# Designing a nanobody against a ToxN/AbiQ family toxin

The target is a ToxN/AbiQ family toxin from a type III toxin-antitoxin system of Lachnospiraceae.

Target sequence: MALSFYDIDKEYVKYLQEGERNERGFTRVPNIEYPRNLPKFTCGVVLDVHEYKYYVPVSSYKMQKPDNILINIESERYNKVKGSLRFNYMFPVPDECINERIIADDPNKILLNLEWKFCNENEIRIRNKAKQTYSKVINKVNPSIVNNSCDFKLLERLCAEYQKQC

Starting nanobody, numbered sequentially along the chain: QVQLQESGGGVVGPGGSLRLACAFSGRVSSSYLMAWFRQTPGEERDFVAAISSDGKHTSYGDFVEGRFTITRDNAKNTVNLQMNFLKPEDTADYYCAASDGNTLFPEDFYWGQGTQVTVSS

Predicted structure:
Amino acid sequence: MALSFYDIDKEYVKYLQEGERNERGFTRVPNIEYPRNLPKFTCGVVLDVHEYKYYVPVSSYKMQKPDNILINIESERYNKVKGSLRFNYMFPVPDECINERIIADDPNKILLNLEWKFCNENEIRIRNKAKQTYSKVINKVNPSIVNNSCDFKLLERLCAEYQKQC
Amino acid sequence: QVQLQESGGGVVGPGGSLRLACAFSGRVSSSYLMAWFRQTPGEERDFVAAISSDGKHTSYGDFVEGRFTITRDNAKNTVNLQMNFLKPEDTADYYCAASDGNTLFPEDFYWGQGTQVTVSS
Repeated sequence: MALSFYDIDKEYVKYLQEGERNERGFTRVPNIEYPRNLPKFTCGVVLDVHEYKYYVPVSSYKMQKPDNILINIESERYNKVKGSLRFNYMFPVPDECINERIIADDPNKILLNLEWKFCNENEIRIRNKAKQTYSKVINKVNPSIVNNSCDFKLLERLCAEYQKQC
Repeated sequence: QVQLQESGGGVVGPGGSLRLACAFSGRVSSSYLMAWFRQTPGEERDFVAAISSDGKHTSYGDFVEGRFTITRDNAKNTVNLQMNFLKPEDTADYYCAASDGNTLFPEDFYWGQGTQVTVSS
């Protein structure tokens, strides 16, 4: 199944954020509301675990970290890093809470198309990174990765609860 | 408008200590998560520490290794970073940051002007 870009329903994101805040005191689930930042979108499905489908934020952050992949746009002249996929911030989303971002309609369609090509040319690498990040967090490989990531198991529980209310 | 004002930066020898302070006002309130980031020239900002709005939950970057402590005083609208056992690699501009809703995602933060910390050998 090919990777694509998705906007996530804001009420669902707020539900995840509130549930994670209540348990952790803070949330790693990103804001997606427009007034503070350019419209945010995700790449997915990058991981499917027990019917939980994960989506990874596409970020403007350009520093290499252990659990990200830099998005390099190859050009005639040189490579240019445009951002990154940040797997420690990925989260599960029900199918009814996603909306595919239509590249042809986007005001930044040229760049978005190049980012889409990057993601699909690197699909195996992206899916492997998602799986590795998930495993590190749920197996608590070290305290730092757990603390710096979304609480995947908590978010899965919240995802299931949200679906029951629909 | 968000107003964040850092202070307490300076020059210290290896193994020394500094205490950074950040006063917050304007749109930033005691309901905000407060954080510290640092930046060296040519690099992006890197996470140092965060403290939840009620002060009960903290988070630290990997390189901190138990040497720094973040605290806040909501009555005075301040957040502090106690930095101990400083190393030359801790040399950076340190930025106070704030996020409403206790969201610890760097792209969502409001930023201060920064204060320079130099650890010279």

Every structure and binding outcome here is computed rather than measured.

1. Should the H57N, S99V, D100I variant be considered a downgrade from the starting design? Yes, a large predicted downgrade. Binder His57, in CDR2, originally lies against target Arg24 and Gly25 and hydrogen-bonds to the Arg24 backbone, while Ser99 and Asp100 in CDR3 make no steady contact. The variant cannot be placed reliably on the target, and no single mutation can be blamed.

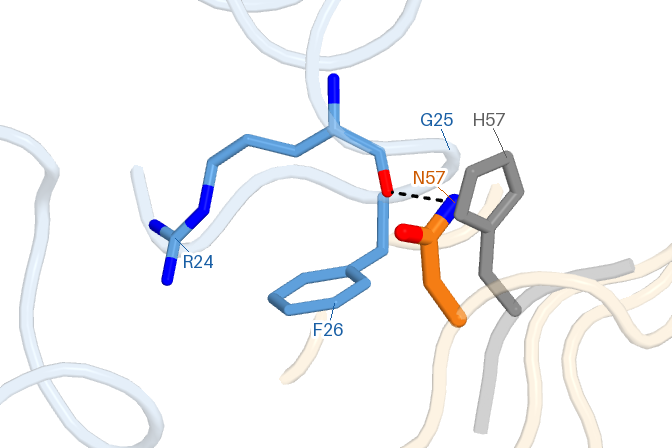
H57N beside target Arg24, Gly25 and Phe26, with the old side chain gray, the new one orange and target residues blue. These views use one predicted model apiece and draw its polar contacts as dashes; some don't hold up in repeat predictions, and the text doesn't count them.

2. Would N102L likely compromise the binder's hold on the target? Yes, the predicted hold weakens greatly. Asn102, in CDR3, rests against target Arg21 and Phe26 and shares a backbone hydrogen bond with Thr27. With leucine, no dependable binding geometry emerges. A short polar side chain may suit this spot beside a charged arginine better than a hydrocarbon does.

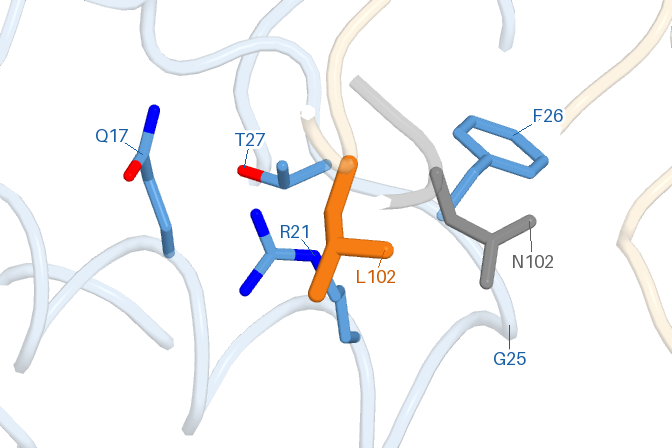
N102L laid onto the earlier design's pose, near target Arg21, Phe26 and Thr27.

3. Is the E107D variant worth synthesizing if the goal is tighter binding? Yes, it is predicted to bind better and becomes the running best. Glu107, in CDR3, hydrogen-bonds to target Ser59, Ser60 and the Tyr61 backbone, whereas aspartate keeps only the Ser59 bond. Binder Thr103 gains bonds to the backbone of target Thr27 and Val29, though binder Asn102 loses its Thr27 bond. The shorter acid may let the loop settle more comfortably.

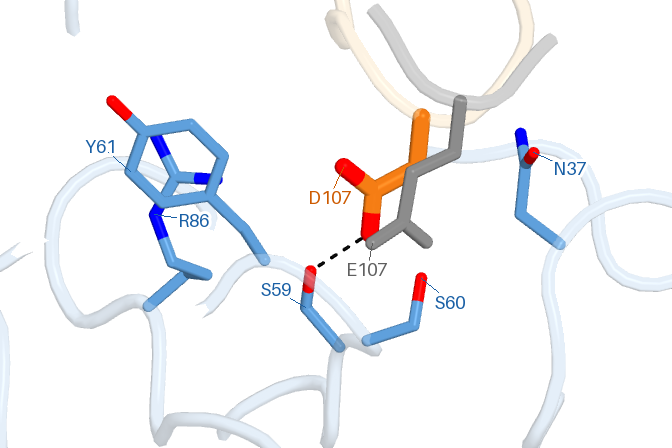
E107D with target Asn37, Ser59, Ser60, Tyr61 and Arg86.

4. Does combining M34L, D54N and D107E amount to a downgrade from the running best? Yes, predicted binding is far worse. Binder positions 34 in CDR1 and 54 in CDR2 have no steady target contact before or after. Glu107 recovers its bonds to target Ser60 and Tyr61 and adds one to Tyr34, so its contacts do not explain the loss. The result agrees with the earlier preference for aspartate, although the other mutations may contribute.

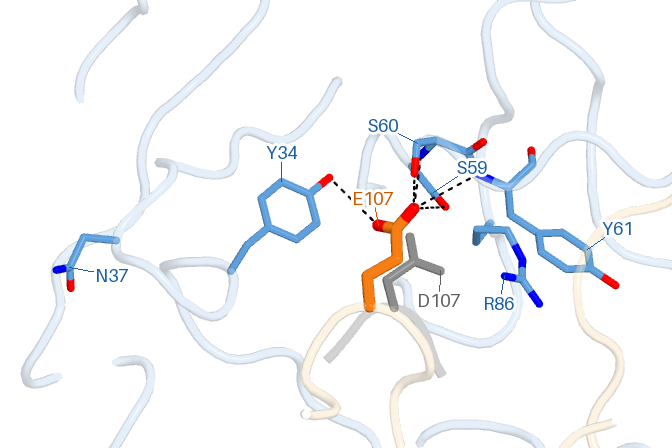
D107E with target Tyr34, Ser59, Ser60 and Tyr61.

5. Is L104W likely to loosen the binder's hold? Yes, severely, according to the prediction. Leu104, in CDR3, nestles against target Phe26 and Arg28, and its backbone hydrogen-bonds to Thr27 and Arg28. The tryptophan variant has no trustworthy modelled placement, so contacts cannot show why the larger ring fares badly in this version of the loop.

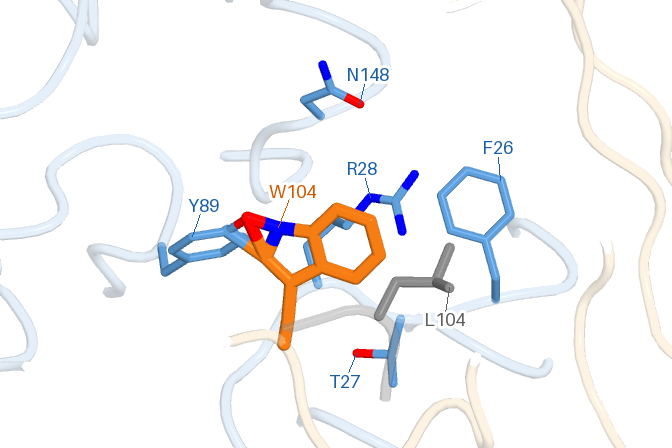
L104W with target Phe26, Thr27, Arg28 and Tyr89.

6. Would N102D be worth making for tighter binding? Probably not; predicted binding looks about unchanged, and the running best stays. Binder Asn102 now touches only target Arg21. Aspartate keeps that contact and restores the Phe26 contact and Thr27 backbone bond, but binder Thr103 loses its own bond to Thr27. An acid beside arginine is chemically reasonable, yet gains and losses seem to cancel.

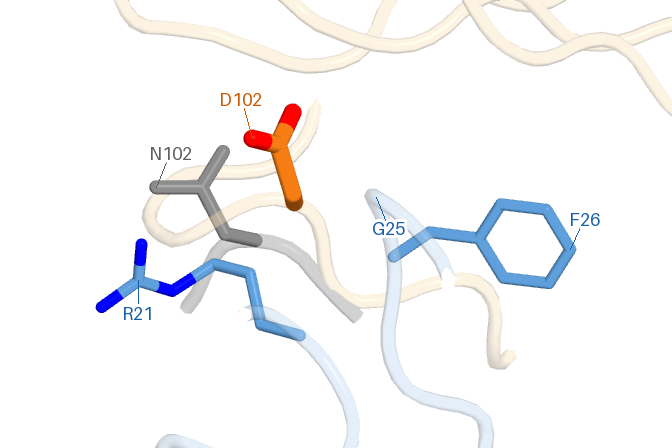
N102D with target Arg21, Gly25 and Phe26.

7. Is the S99L, N102Q, D107S variant a step down from the running best? Yes, a steep one in the prediction. Beforehand, binder Ser99 grazes target Asn31, Asn102 meets target Arg21, and Asp107 bonds to target Ser59. Afterward, no reliable complex is found. Added bulk at 99, added length at 102 or lost charge at 107 could each be responsible.

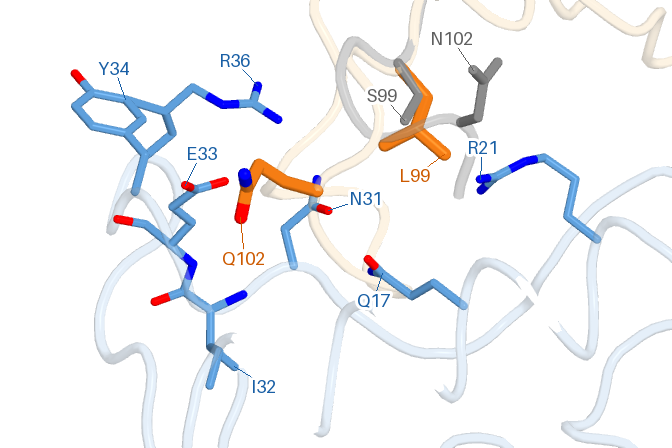
N102Q and S99L laid onto the earlier design's pose, near target Gln17, Arg21, Asn31 and Tyr34.

8. Would D100Y, F105V and D108Q together compromise the hold? Unlikely; it is predicted to tighten, and this becomes the running best. In CDR3, Asp100 only brushes target Asn31, whereas Tyr100 bonds to it through the backbone and lies against target Tyr34 and Pro35, ring surfaces that suit an aromatic residue. Val105 keeps phenylalanine's contacts with target Pro30 and Tyr89, trading Pro57 and Arg86 for Arg28. Gln108 gives up aspartate's salt bridge to target Lys40, but touches Pro30 and bonds to the backbone of Asn37 as well as Asn31. This variant alone cannot divide the credit.

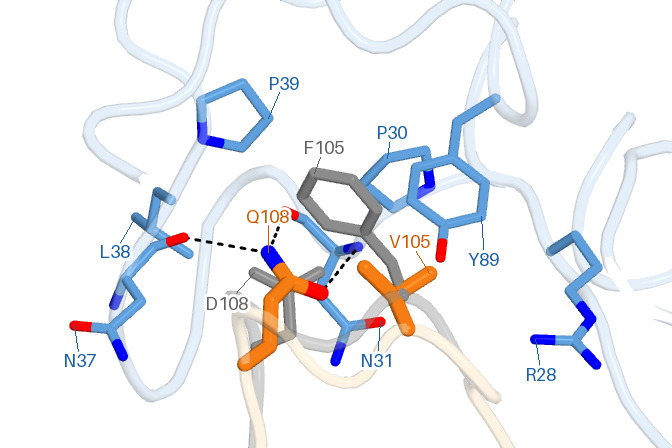
D108Q and F105V with target Arg28, Pro30, Asn31, Asn37 and Tyr89.

9. Does the S52N, T103V, L104W variant merit synthesis as a tighter binder? No, it is expected to bind far worse. In CDR2, Asn52 turns serine's faint contact with target Gly25 into a bond to its backbone, and binder Trp104 keeps leucine's contacts. Val103, however, loses threonine's hydrogen bonds to target Arg21 and Asn31, and the binder shifts position. The missing hydroxyl is a plausible cause, though it is not isolated here.

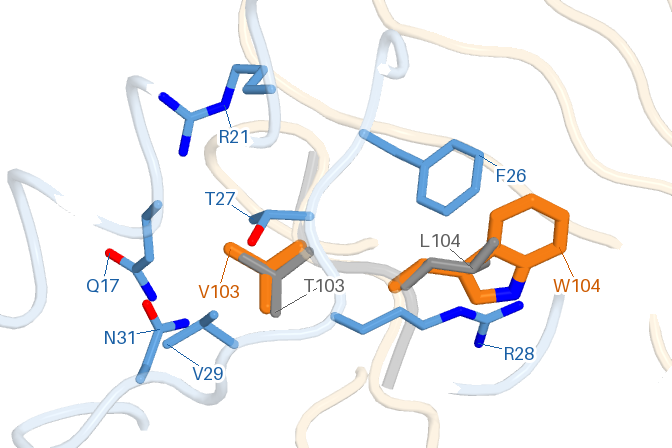
T103V and L104W with target Arg21, Phe26, Thr27, Arg28 and Asn31.

10. Should T103V alone count as a downgrade? Yes, predicted binding is worse. Valine resembles threonine in shape and still touches target Thr27 and Pro30, but its side chain cannot hydrogen-bond to Arg21 or Asn31. Binder Tyr100 also loses contact with target Tyr34 and its bond to Asn31. This suggests that the hydroxyl both engages the target and steadies the neighboring loop.

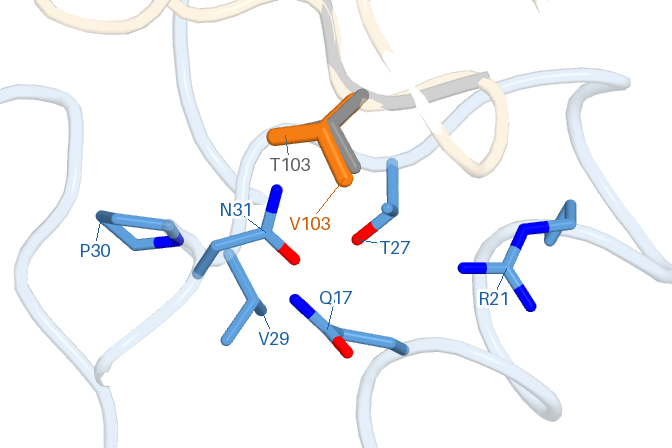
T103V with target Arg21, Thr27, Pro30 and Asn31.

11. Would Q108D weaken the binder's grip? Yes, the computed grip is much weaker. Binder Gln108 spans target Pro30, Asn31 and Asn37, while aspartate engages only Asn31, without regaining the earlier salt bridge. Binder Tyr100 also comes away from target Asn31, Tyr34 and Pro35. Glutamine's longer, neutral amide can donate hydrogen bonds, which probably suits this stretch of target backbone better.

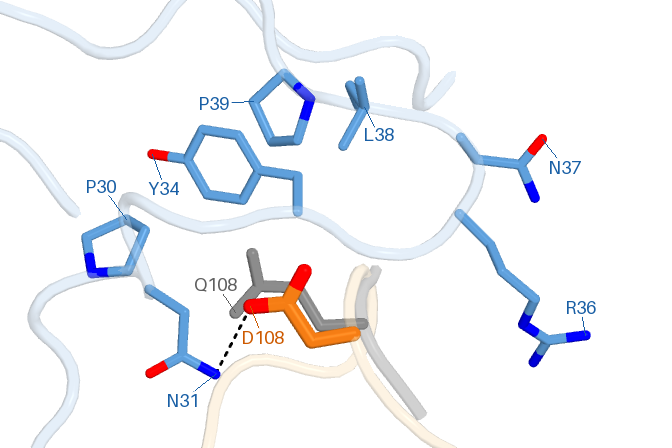
Q108D with target Pro30, Asn31, Tyr34 and Asn37.

12. Is the S59T, T103L, V105I variant worth making for a tighter complex? No, its predicted binding is far worse. Binder Thr59, in CDR2, keeps serine's bond to target Asn147 and adds contact with Phe26. Binder Ile105 meets the same residues as valine. Leu103 retains only target Thr27, and binder Tyr100 again loses its contacts. That fits a need for threonine at 103, without clearing the other mutations.

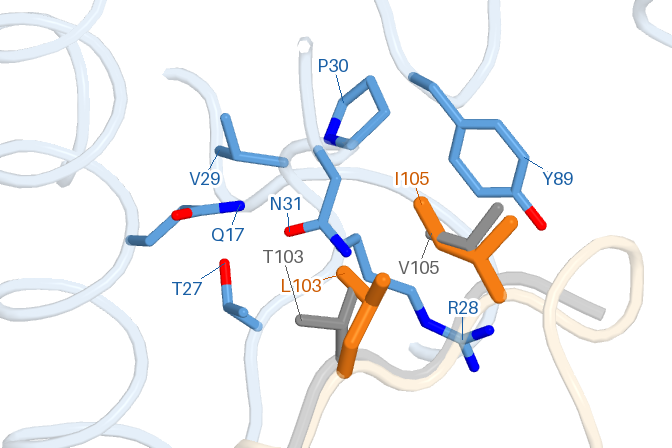
T103L and V105I with target Thr27, Arg28, Pro30, Asn31 and Tyr89.

13. Is the combination of S52N, N102D and L104W a downgrade from the running best? No, it is a predicted upgrade, and all three mutations carry forward. Binder Asn52 bonds to the backbone of target Gly25, which serine only skims. Asp102 keeps the backbone bond to target Thr27 and adds contact with Arg21, whose charge complements it. Trp104 preserves leucine's contacts while offering target Phe26 and Arg28 a broad aromatic face. Tried singly on an earlier design, L104W is very harmful and N102D neutral, so the benefit apparently depends on the surrounding residues.

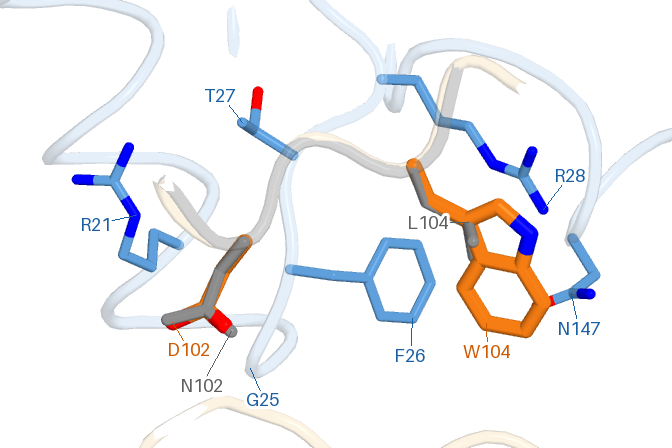
L104W and N102D with target Arg21, Gly25, Phe26, Thr27 and Arg28.

14. Might D102E compromise the hold on the target? Yes, the modelled hold weakens. Like aspartate, binder Glu102 touches target Arg21 and shares a backbone bond with Thr27, so the contacts do not explain the difference. With charge unchanged, the extra length or flexibility may be the cost.

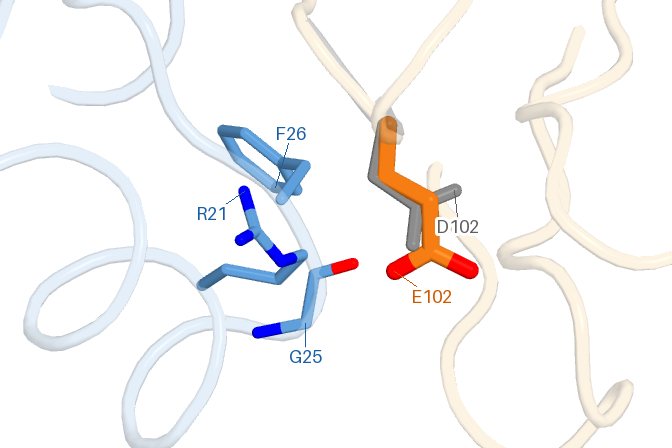
D102E with target Arg21, Gly25 and Phe26.

15. Would G101M, W104G and Y110I together repay synthesis if the aim is tighter binding? No, much weaker binding is predicted. In CDR3, Met101 loses glycine's backbone bond to target Arg21 and makes only glancing contacts. Gly104 keeps its backbone bonds but has no side chain to cover target Phe26 and Arg28. Ile110 still meets target Pro35 but loses tyrosine's contact with Arg36. Any of these losses could matter.

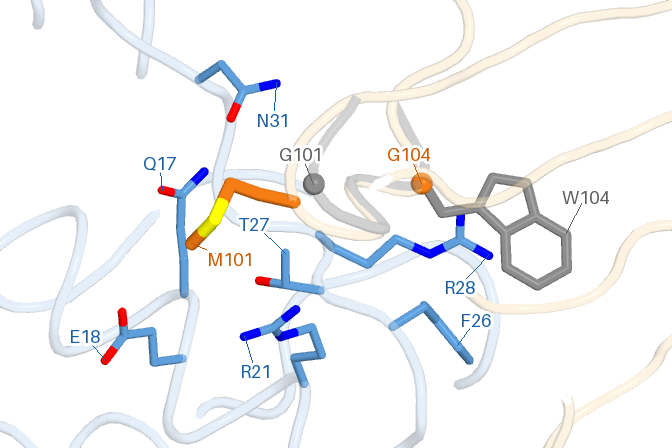
W104G and G101M with target Gln17, Arg21, Phe26 and Arg28.

16. Should the D107Q, Q108Y, F109E variant be regarded as a downgrade? Yes, a major predicted one. In the running best, binder Asp107 forms a salt bridge with target Arg86, bonds to Ser59 and Asn37, and touches Tyr61. Binder Gln108 bonds to target Asn31 and Asn37, and the backbone of binder Phe109 bonds to target Arg36. The variant finds no convincing position, perhaps because charge and bulk change together in a closely fitted segment.

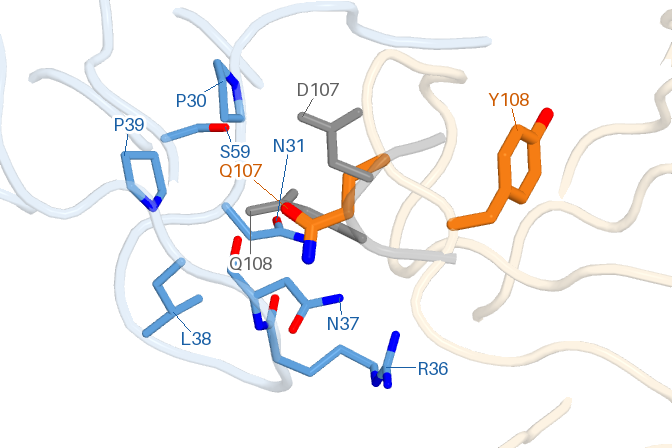
D107Q and Q108Y laid onto the earlier design's pose, near target Asn31, Arg36, Asn37 and Ser59.

The best design overall is variant 13, which carries S52N, D100Y, N102D, L104W, F105V, E107D and D108Q. It is predicted to bind far better than the start, with a confidently modelled interface.

Final sequence: QVQLQESGGGVVGPGGSLRLACAFSGRVSSSYLMAWFRQTPGEERDFVAAINSDGKHTSYGDFVEGRFTITRDNAKNTVNLQMNFLKPEDTADYYCAASYGDTWVPDQFYWGQGTQVTVSS

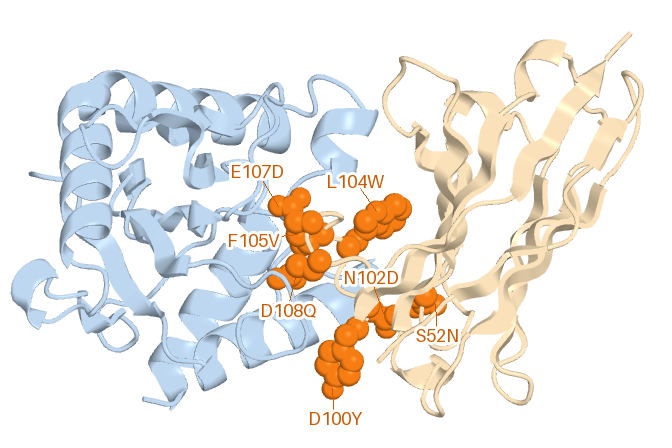
The whole final complex, with the target pale blue, the binder pale orange and side chains that differ from the start as orange spheres.

What does this target want from a binder? The predictions favor a CDR3 that follows the target loop from Phe26 to Asn37, with many hydrogen bonds involving backbone atoms. Single mutations give the clearest support to binder Thr103, whose hydroxyl reaches target Asn31; Gln108, whose amide suits the target backbone at Asn31 and Asn37; and the short acid Asp107, near target Ser59 and Arg86. Binder position 102, beside target Arg21, does best with a short polar residue, aspartate or asparagine.

With support only from combinations, the predictions also favor binder Tyr100 against target Tyr34 and Pro35, a compact Val105 against target Pro30 and Tyr89, and Asn52 at target Gly25. Binder position 104 appears to need a sizable hydrophobic side chain over target Phe26 and Arg28, though tryptophan succeeds only in the final setting. Binder Gly101 and Tyr110 seem prudent to keep.

The predictions disfavor replacing the binder's Thr103 with a hydrocarbon side chain, placing leucine or a longer polar residue at 102, lengthening the acid at 107, and returning Gln108 to aspartate. Extra contacts at one position do not guarantee better predicted binding, so each mutation is best judged with the rest of the loop.